Fitting a minibinder to a pyridoxamine 5'-phosphate oxidase

A methionine at the end of a short helix offers its flexible, nonpolar side chain at one edge of the binding site on the target, an FMN-binding pyridoxamine 5'-phosphate oxidase from Actinomycetes. All structures and outcomes described here are computed, and none has experimental support.

The target sequence is MSSSSQTEQQQITFDEVSGLLAEARNYWICTVRPDSRPHAAPVWAVWRNGCVVFSSPDSTVKARNLETNAEATVHLESGDEVVIVDGHATRVDDEDELRALGAAFTEKYGAITGVAYDLVQARSMGMAVISVRAEVVRGWHAGAAFMANRWTLGPDGLPVAQTSVNAADLA

The 75-residue minibinder starts as SSSEEKIEKFQEEFKELLKELIEAKKNGASSETIQKIIQKMKQLVADFIDNIDDDDDYFEFIIFNLIFKVINYLQ

Predicted starting complex, target first:
């Protein structure tokens, strides 16, 4: 591998961002309270078909916020390898979808916890399953913050537009 | 401290309901009896969330883990 590959890090790709979203253990979800104050909370989630999907009890602040304002931002943990998703939240109620999502949760988190995540039964226990469909994804590396990328996603979860900002152009 | 006391009380009450569920299942209780205990658990969670401050979001992982522990026991 050439040492010059460091320059290529300026061009984070959507495939790299999608990989980071799939591999992340923790996600921060940001929602809007009825009085317009922000709220942020960590969740476990899966990245599937352009959606960040998580589960929480129905009556939590974030679940209630999304009932009155379905706009959400989800971001990963790092300020150095940044991924930010802006999207629209809906509840997942279809049992076939819930079984597929439960299998994905179990594959991702089950080895850590020893738990099979049955999302059909979670709903019977008062847990909501919430899908944030990504509309815009932003990403950059802090050392390459000069190449900040923004993707607009279509309904299939694939980019339909991309813009990039080079920090050298802002000086 | 009052939020810590509320969480400890919730955990103790939830554990007691879990013990009740385990005992009922060991004794071959009906589906109706099992569902009554589950409804008590759901109500306990709902009441706890309604009575905790909005700023005490750390309870979410406690509840998430407890709920999936119950679900796995019932499988």
């Amino acid at each position: 591998m050439s040492s010059s590959s460091q320059t290529e890090q300026q061009q984070i790709t959507f495939d790299e961002v999608s990989g980071l979203l799939a591999e992340a253990r923790n996600y921060w979800i940001c929602t809007v309270r009825p009085d317009s104050r922000p709220h942020a909370a960590p969740v476990w989630a899966v990245w599937r078909n352009g959606c960040v999907v998580f589960s929480s009890p129905d009556s939590t602040v974030k679940a209630r916020n999304l009932e009155t304002n379905a706009e959400a931002t989800v971001h990963l943990e790092s300020g150095d390898e940044v991924v930010i998703v802006d999207g629209h939240a809906t509840r997942v109620d279809d049992e076939d979808e819930l079984r597929a999502l439960g299998a994905a949760f179990t594959e991702k988190y089950g080895a850590i916890t020893g738990v099979a995540y049955d999302l059909v039964q979670a709903r019977s226990m008062g847990m909501a399953v919430i899908s944030v469909r990504a509309e815009v994804v932003r990403g950059w590396h802090a050392g390459a913050a000069f190449m900040a990328n923004r993707w607009t996603l279509g309904p299939d979860g694939l980019p339909v537009a991309q813009t990039s900002v080079n920090a050298a152009d802002l000086a | 401290s009052s939020s810590e006391e509320k969480i400890e009380k919730f955990q103790e009450e939830f554990k007691e309901l879990l013990k009740e569920l385990i005992e009922a299942k060991k004794n071959g209780a009906s589906s109706e009896t099992i569902q009554k205990i589950i409804q008590k658990m759901k109500q306990l969670v709902a009441d706890f969330i309604d009575n905790i401050d909005d700023d005490d979001d750390y309870f979410e992982f406690i509840i998430f883990n407890l709920i999936f522990k119950v679900i796995n026991y019932l499988q």

That methionine, target M125, lies against binder I38 and K42 of helix 2 and I67, V70 and I71 of helix 3. Around the loop joining these helices, acidic binder residues face target H39, K62 and R64. Each round makes substitutions in the best design so far, called the template, and is judged against it.

In round 1, K42->I + I49->F + F61->L + I67->L is predicted to bind more loosely than the template. Binder I42 cannot make the lysine's hydrogen bond to the target S124 backbone, and F49 loses the packing on target P57, S59 and T60. These losses may outweigh the wider reach of binder L61, which adds target P42 and V43 to W44. The template stays.

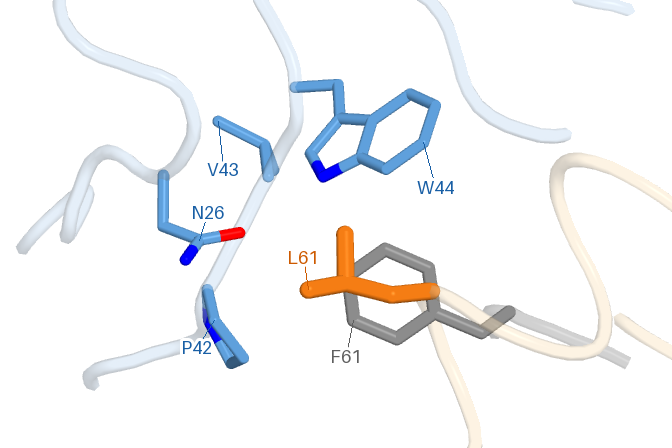
Binder F61->L near target P42, V43 and W44, with the old side chain gray, the new one orange and target residues blue. The close-ups each come from a single predicted structure, whose polar contacts are dashed; the description keeps to bonds found in a majority of the models.

For round 2, I49->L + D55->E + F59->H + F68->Q, the computed call is weakened binding. Binder E55 gains a salt bridge to target R33, but L49 gives up target S59. In helix 3, Q68 trades the phenylalanine's packing on target L119 and A122 for V115 and D118. No single substitution can be blamed, and none is kept.

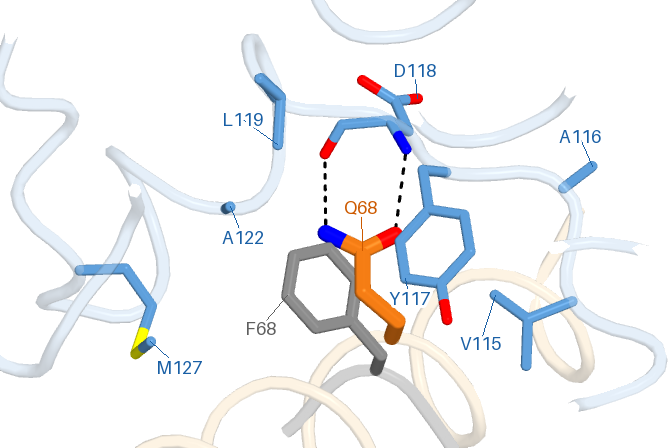
Binder F68->Q beside target V115, Y117, D118, L119 and A122.

In round 3, A46->P + F68->Q appears to impair predicted binding severely and is discarded. The variant cannot be placed reliably on the target, so there are no new contacts to interpret. Proline may disturb helix 2 just as the aromatic packing on target Y117, L119 and A122 is removed, but this is conjecture.

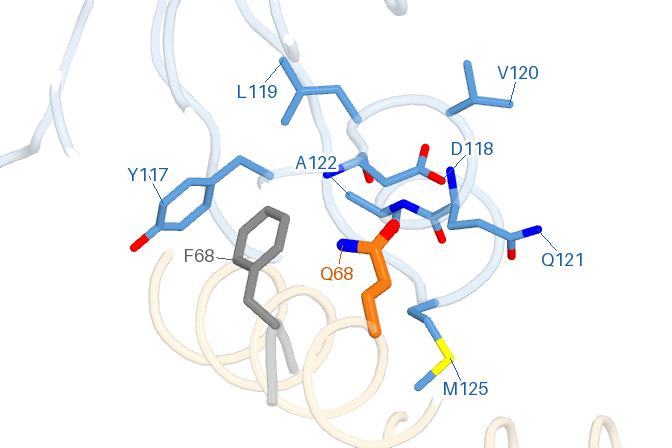
Binder F68->Q, with the variant laid onto the earlier design's pose, near target Y117, L119 and A122.

The round 4 binder, with T33->E + F64->M, is expected to bind about as avidly as the template, which stays. Binder position 33 lies off the interface. M64 keeps the phenylalanine's contact with target M127 and exchanges Y117 for S55, suggesting that a flexible nonpolar chain can stand in for the ring.

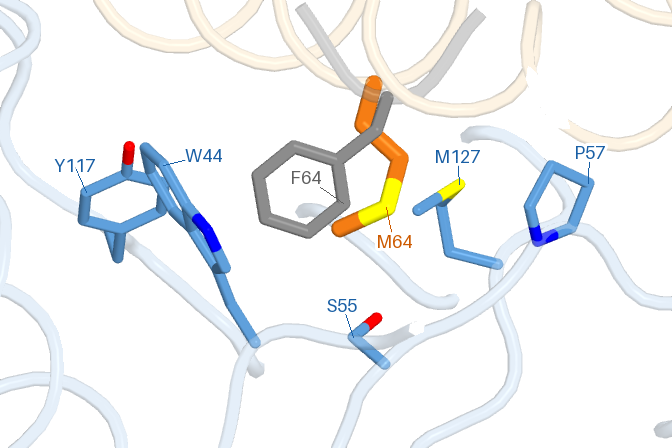
Binder F64->M among target W44, S55, Y117 and M127.

Were the binder to take on D57->H + I63->E + V70->L, as in round 5, the predicted result would be a loss of binding. H57 drops the hydrogen bond to target H39, charged E63 leaves nonpolar target P57, and L70 only grazes target M125. The binder also shifts, drawing I38 and K42 off that methionine. The set is rejected.

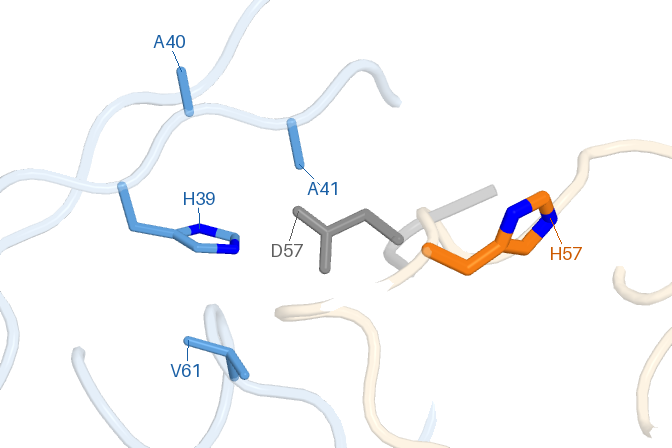
Binder D57->H near target H39, A41 and V61.

In round 6, D57->L + F61->I + F64->M + Q75->N is predicted to bind more tightly and becomes the template. Binder L57 replaces a hydrogen bond with packing on target H39 and A41, while I61 extends from target W44 to P42 and V43. M64 meets target W44, S55 and M127, and N75 retains the hydrogen bond to target D118. Aliphatic chains plausibly suit this largely nonpolar stretch of strand, although the credit belongs to the whole set.

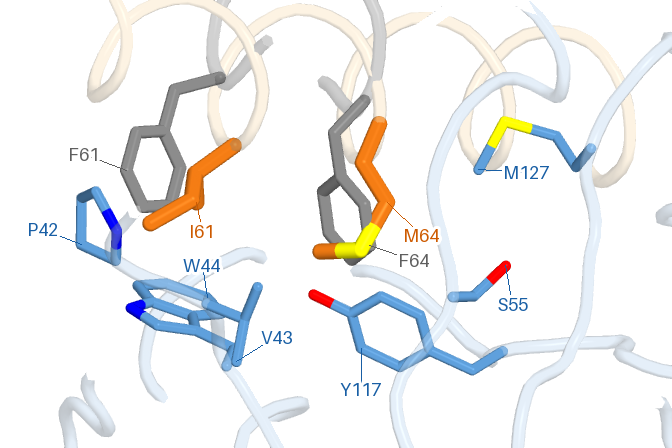
Binder F64->M + F61->I with target P42, V43, W44, S55 and M127.

For round 7, I49->Y + F68->Q + K69->R, the computed call is improved binding, and all three carry forward. Binder Y49 holds target P57, S59 and T60, which phenylalanine did not in round 1. Q68 covers less nonpolar surface than F68 but lies on target V115 and Y117 and hydrogen bonds to the D118 backbone, while R69 leaves target V115. Since Q68 also appeared in rounds 2 and 3, its value may depend on the accompanying residues.

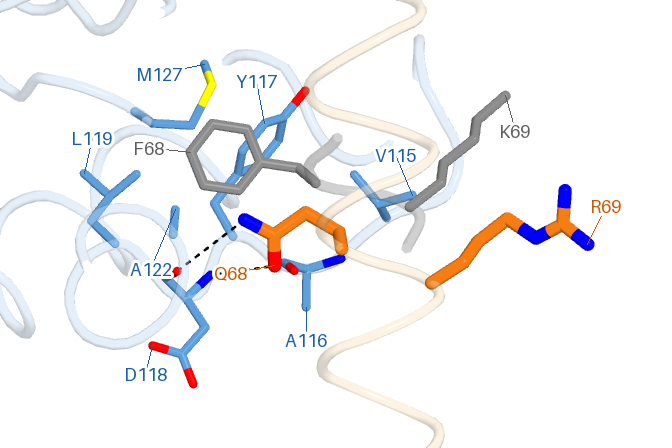
Binder F68->Q + K69->R beside target V115, Y117 and D118.

In round 8, D55->E + N65->V appears to improve modelled binding and is adopted. Binder E55 preserves most of the aspartate's contacts, including the salt bridge to target K62. V65 settles against target T113 and V115, which asparagine only brushed, probably a better match for their methyl groups. Binder D53 also gains a salt bridge to target R33 and a backbone hydrogen bond to H39, so either region could contribute.

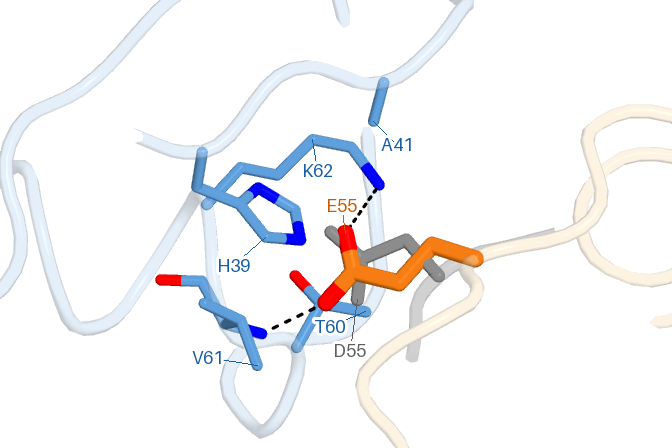
Binder D55->E among target H39, T60, V61 and K62.

The round 9 binder, with L44->A + A46->P in helix 2, is expected to bind less avidly and is dropped. Position 44 has no stable target contact, and position 46 only skims target S59, before and after. The effect seems indirect, perhaps through poorer support of the helix: binder I38, Y49 and D53 lose target M125, S59 and R33, respectively.

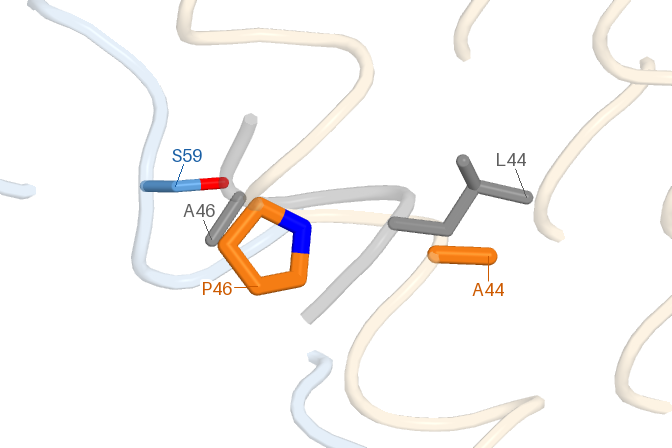
Binder A46->P + L44->A, shown with target S59.

Were the binder to take on I52->L + E55->R + E60->D + I71->P, as in round 10, the predicted result would be a large loss of binding. R55 forfeits the glutamate's contacts, plausibly repelled by target K62, although D60 keeps its own salt bridge to that lysine. P71 surrenders packing on target D118, A122 and M125 and may distort helix 3. The template stands.

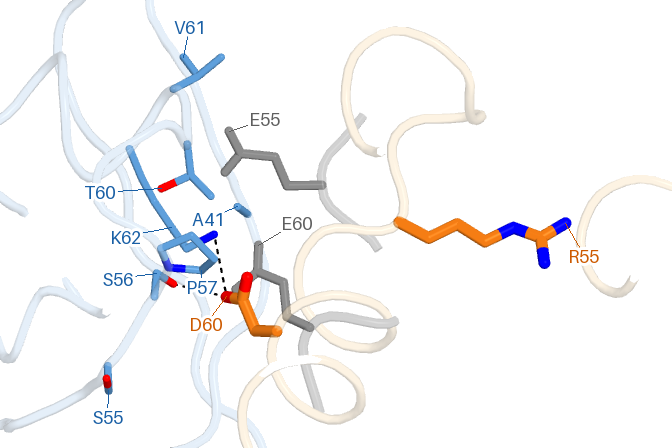
Binder E60->D + E55->R near target S56, P57, T60, V61 and K62.

In round 11, M41->K + A46->L + M64->E + I71->L is predicted to bind far more loosely and is rejected. Binder E64 hydrogen bonds to target S55 but puts a charge against Y117 and M127, where shedding water is probably costly. L71 loses target D118 and M125. New packing by K41 on target M125 and by L46 on target D58 and S59 does not compensate.

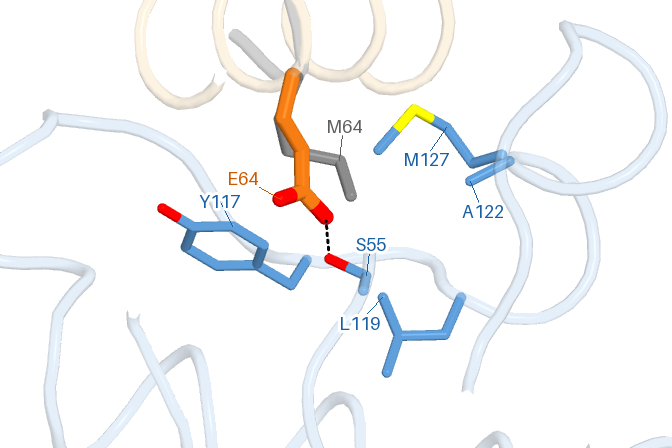
Binder M64->E among target S55, Y117, A122 and M127.

For round 12, S31->E + D54->T + I67->L, the computed call is weakened binding, so the template stays. Binder positions 31 and 54 make no lasting target contact in either form. L67 keeps target M125 and M127, but both it and binder I71 lose target A122. Isoleucine's branching may fit better here, consistent with round 1, though neither round isolates it.

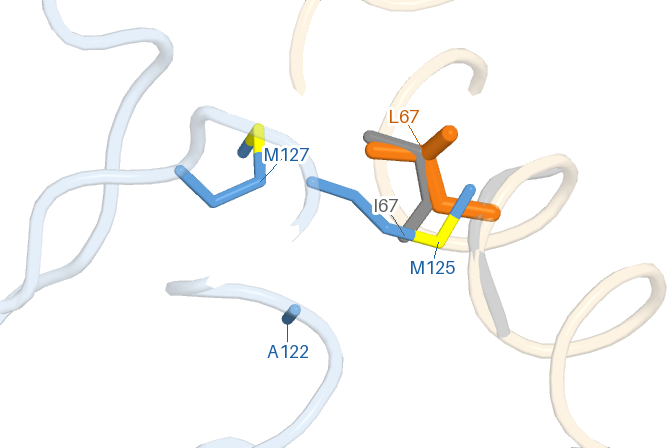
Binder I67->L beside target A122, M125 and M127.

In round 13, D53->G + R69->V appears to impair predicted binding greatly and is discarded. Glycine loses the salt bridge to target R33 and the backbone hydrogen bond to H39, and may loosen the loop, as binder E55 also leaves target H39. R69 had scarcely reached the target, making the loop the likelier cause.

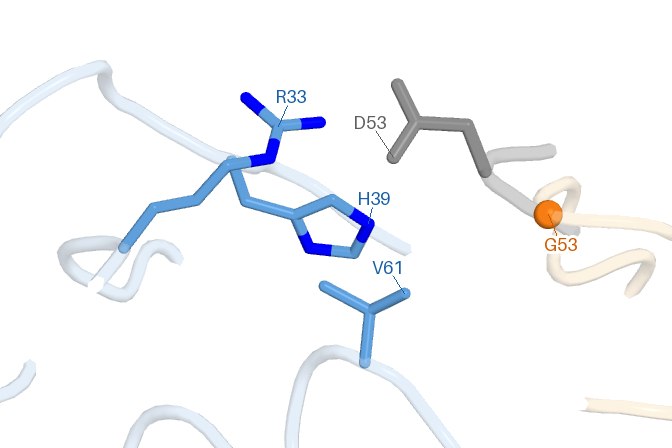
Binder D53->G near target R33, H39 and V61.

The round 14 binder, with E8->K + D53->E, is expected to bind about as avidly as the template and does not replace it. K8 sits in helix 1, outside the interface. E53 reproduces the aspartate's interactions with target R33 and H39, suggesting that charge matters more here than length.

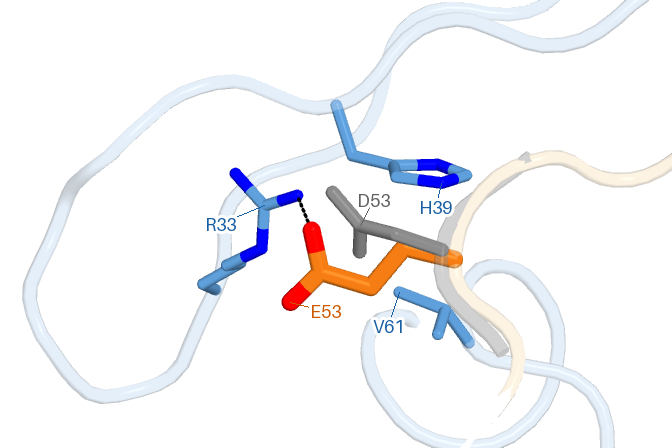
Binder D53->E near target R33, H39 and V61.

Were the binder to take on V45->I + A46->P, as in round 15, the predicted result would be essentially no change in binding, so neither is kept. I45 rests on target P57 as valine did, and P46 remains marginal to target S59. Proline is thus tolerable in this setting, which hints that its partners contributed to the losses in rounds 3 and 9.

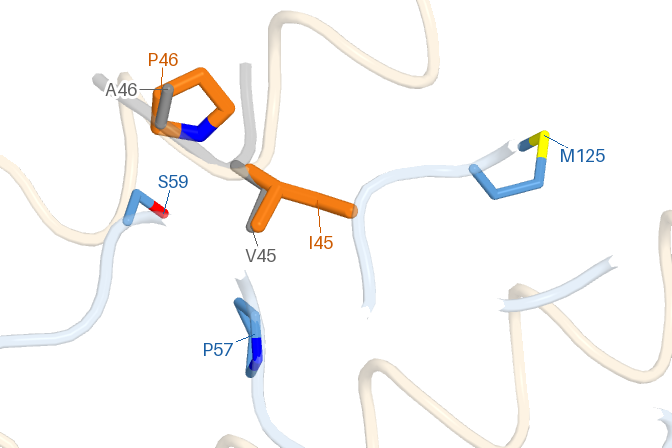
Binder V45->I + A46->P with target P57, S59 and M125.

The best design overall is that of round 8, which accumulates I49->Y + D55->E + D57->L + F61->I + F64->M + N65->V + F68->Q + K69->R + Q75->N. It is predicted to bind far better than the starting design, with a confidently modelled interface.

Its sequence is SSSEEKIEKFQEEFKELLKELIEAKKNGASSETIQKIIQKMKQLVADFYDNIDDEDLYFEIIIMVLIQRVINYLN

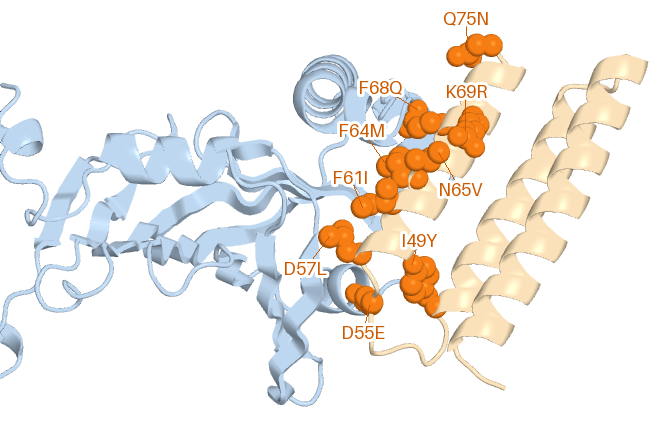
The whole final complex, with the target pale blue, the binder pale orange and side chains that differ from the start as orange spheres.

The predictions favor a binder with a nonpolar helical face and an acidic loop. Binder I38, I67, V70 and I71 surround target M125, while methionine or phenylalanine at position 64 covers target M127. Aliphatic residues at binder positions 57, 61 and 65 suit target P42 to W44, T113 and V115. Binder V45 and Y49 cover the region around target P57, and Q68 reaches the target D118 backbone. Most of these preferences are inferred from grouped substitutions.

At the polar end, the predictions favor aspartate or glutamate at binder position 53 for target R33, and acids at 55 and 60 for target K62. They disfavor designs that place charge at binder positions 63 or 64, arginine at 55, glycine at 53, leucine at 67 or proline at 71, and those that pull binder I38 or I71 away from target M125.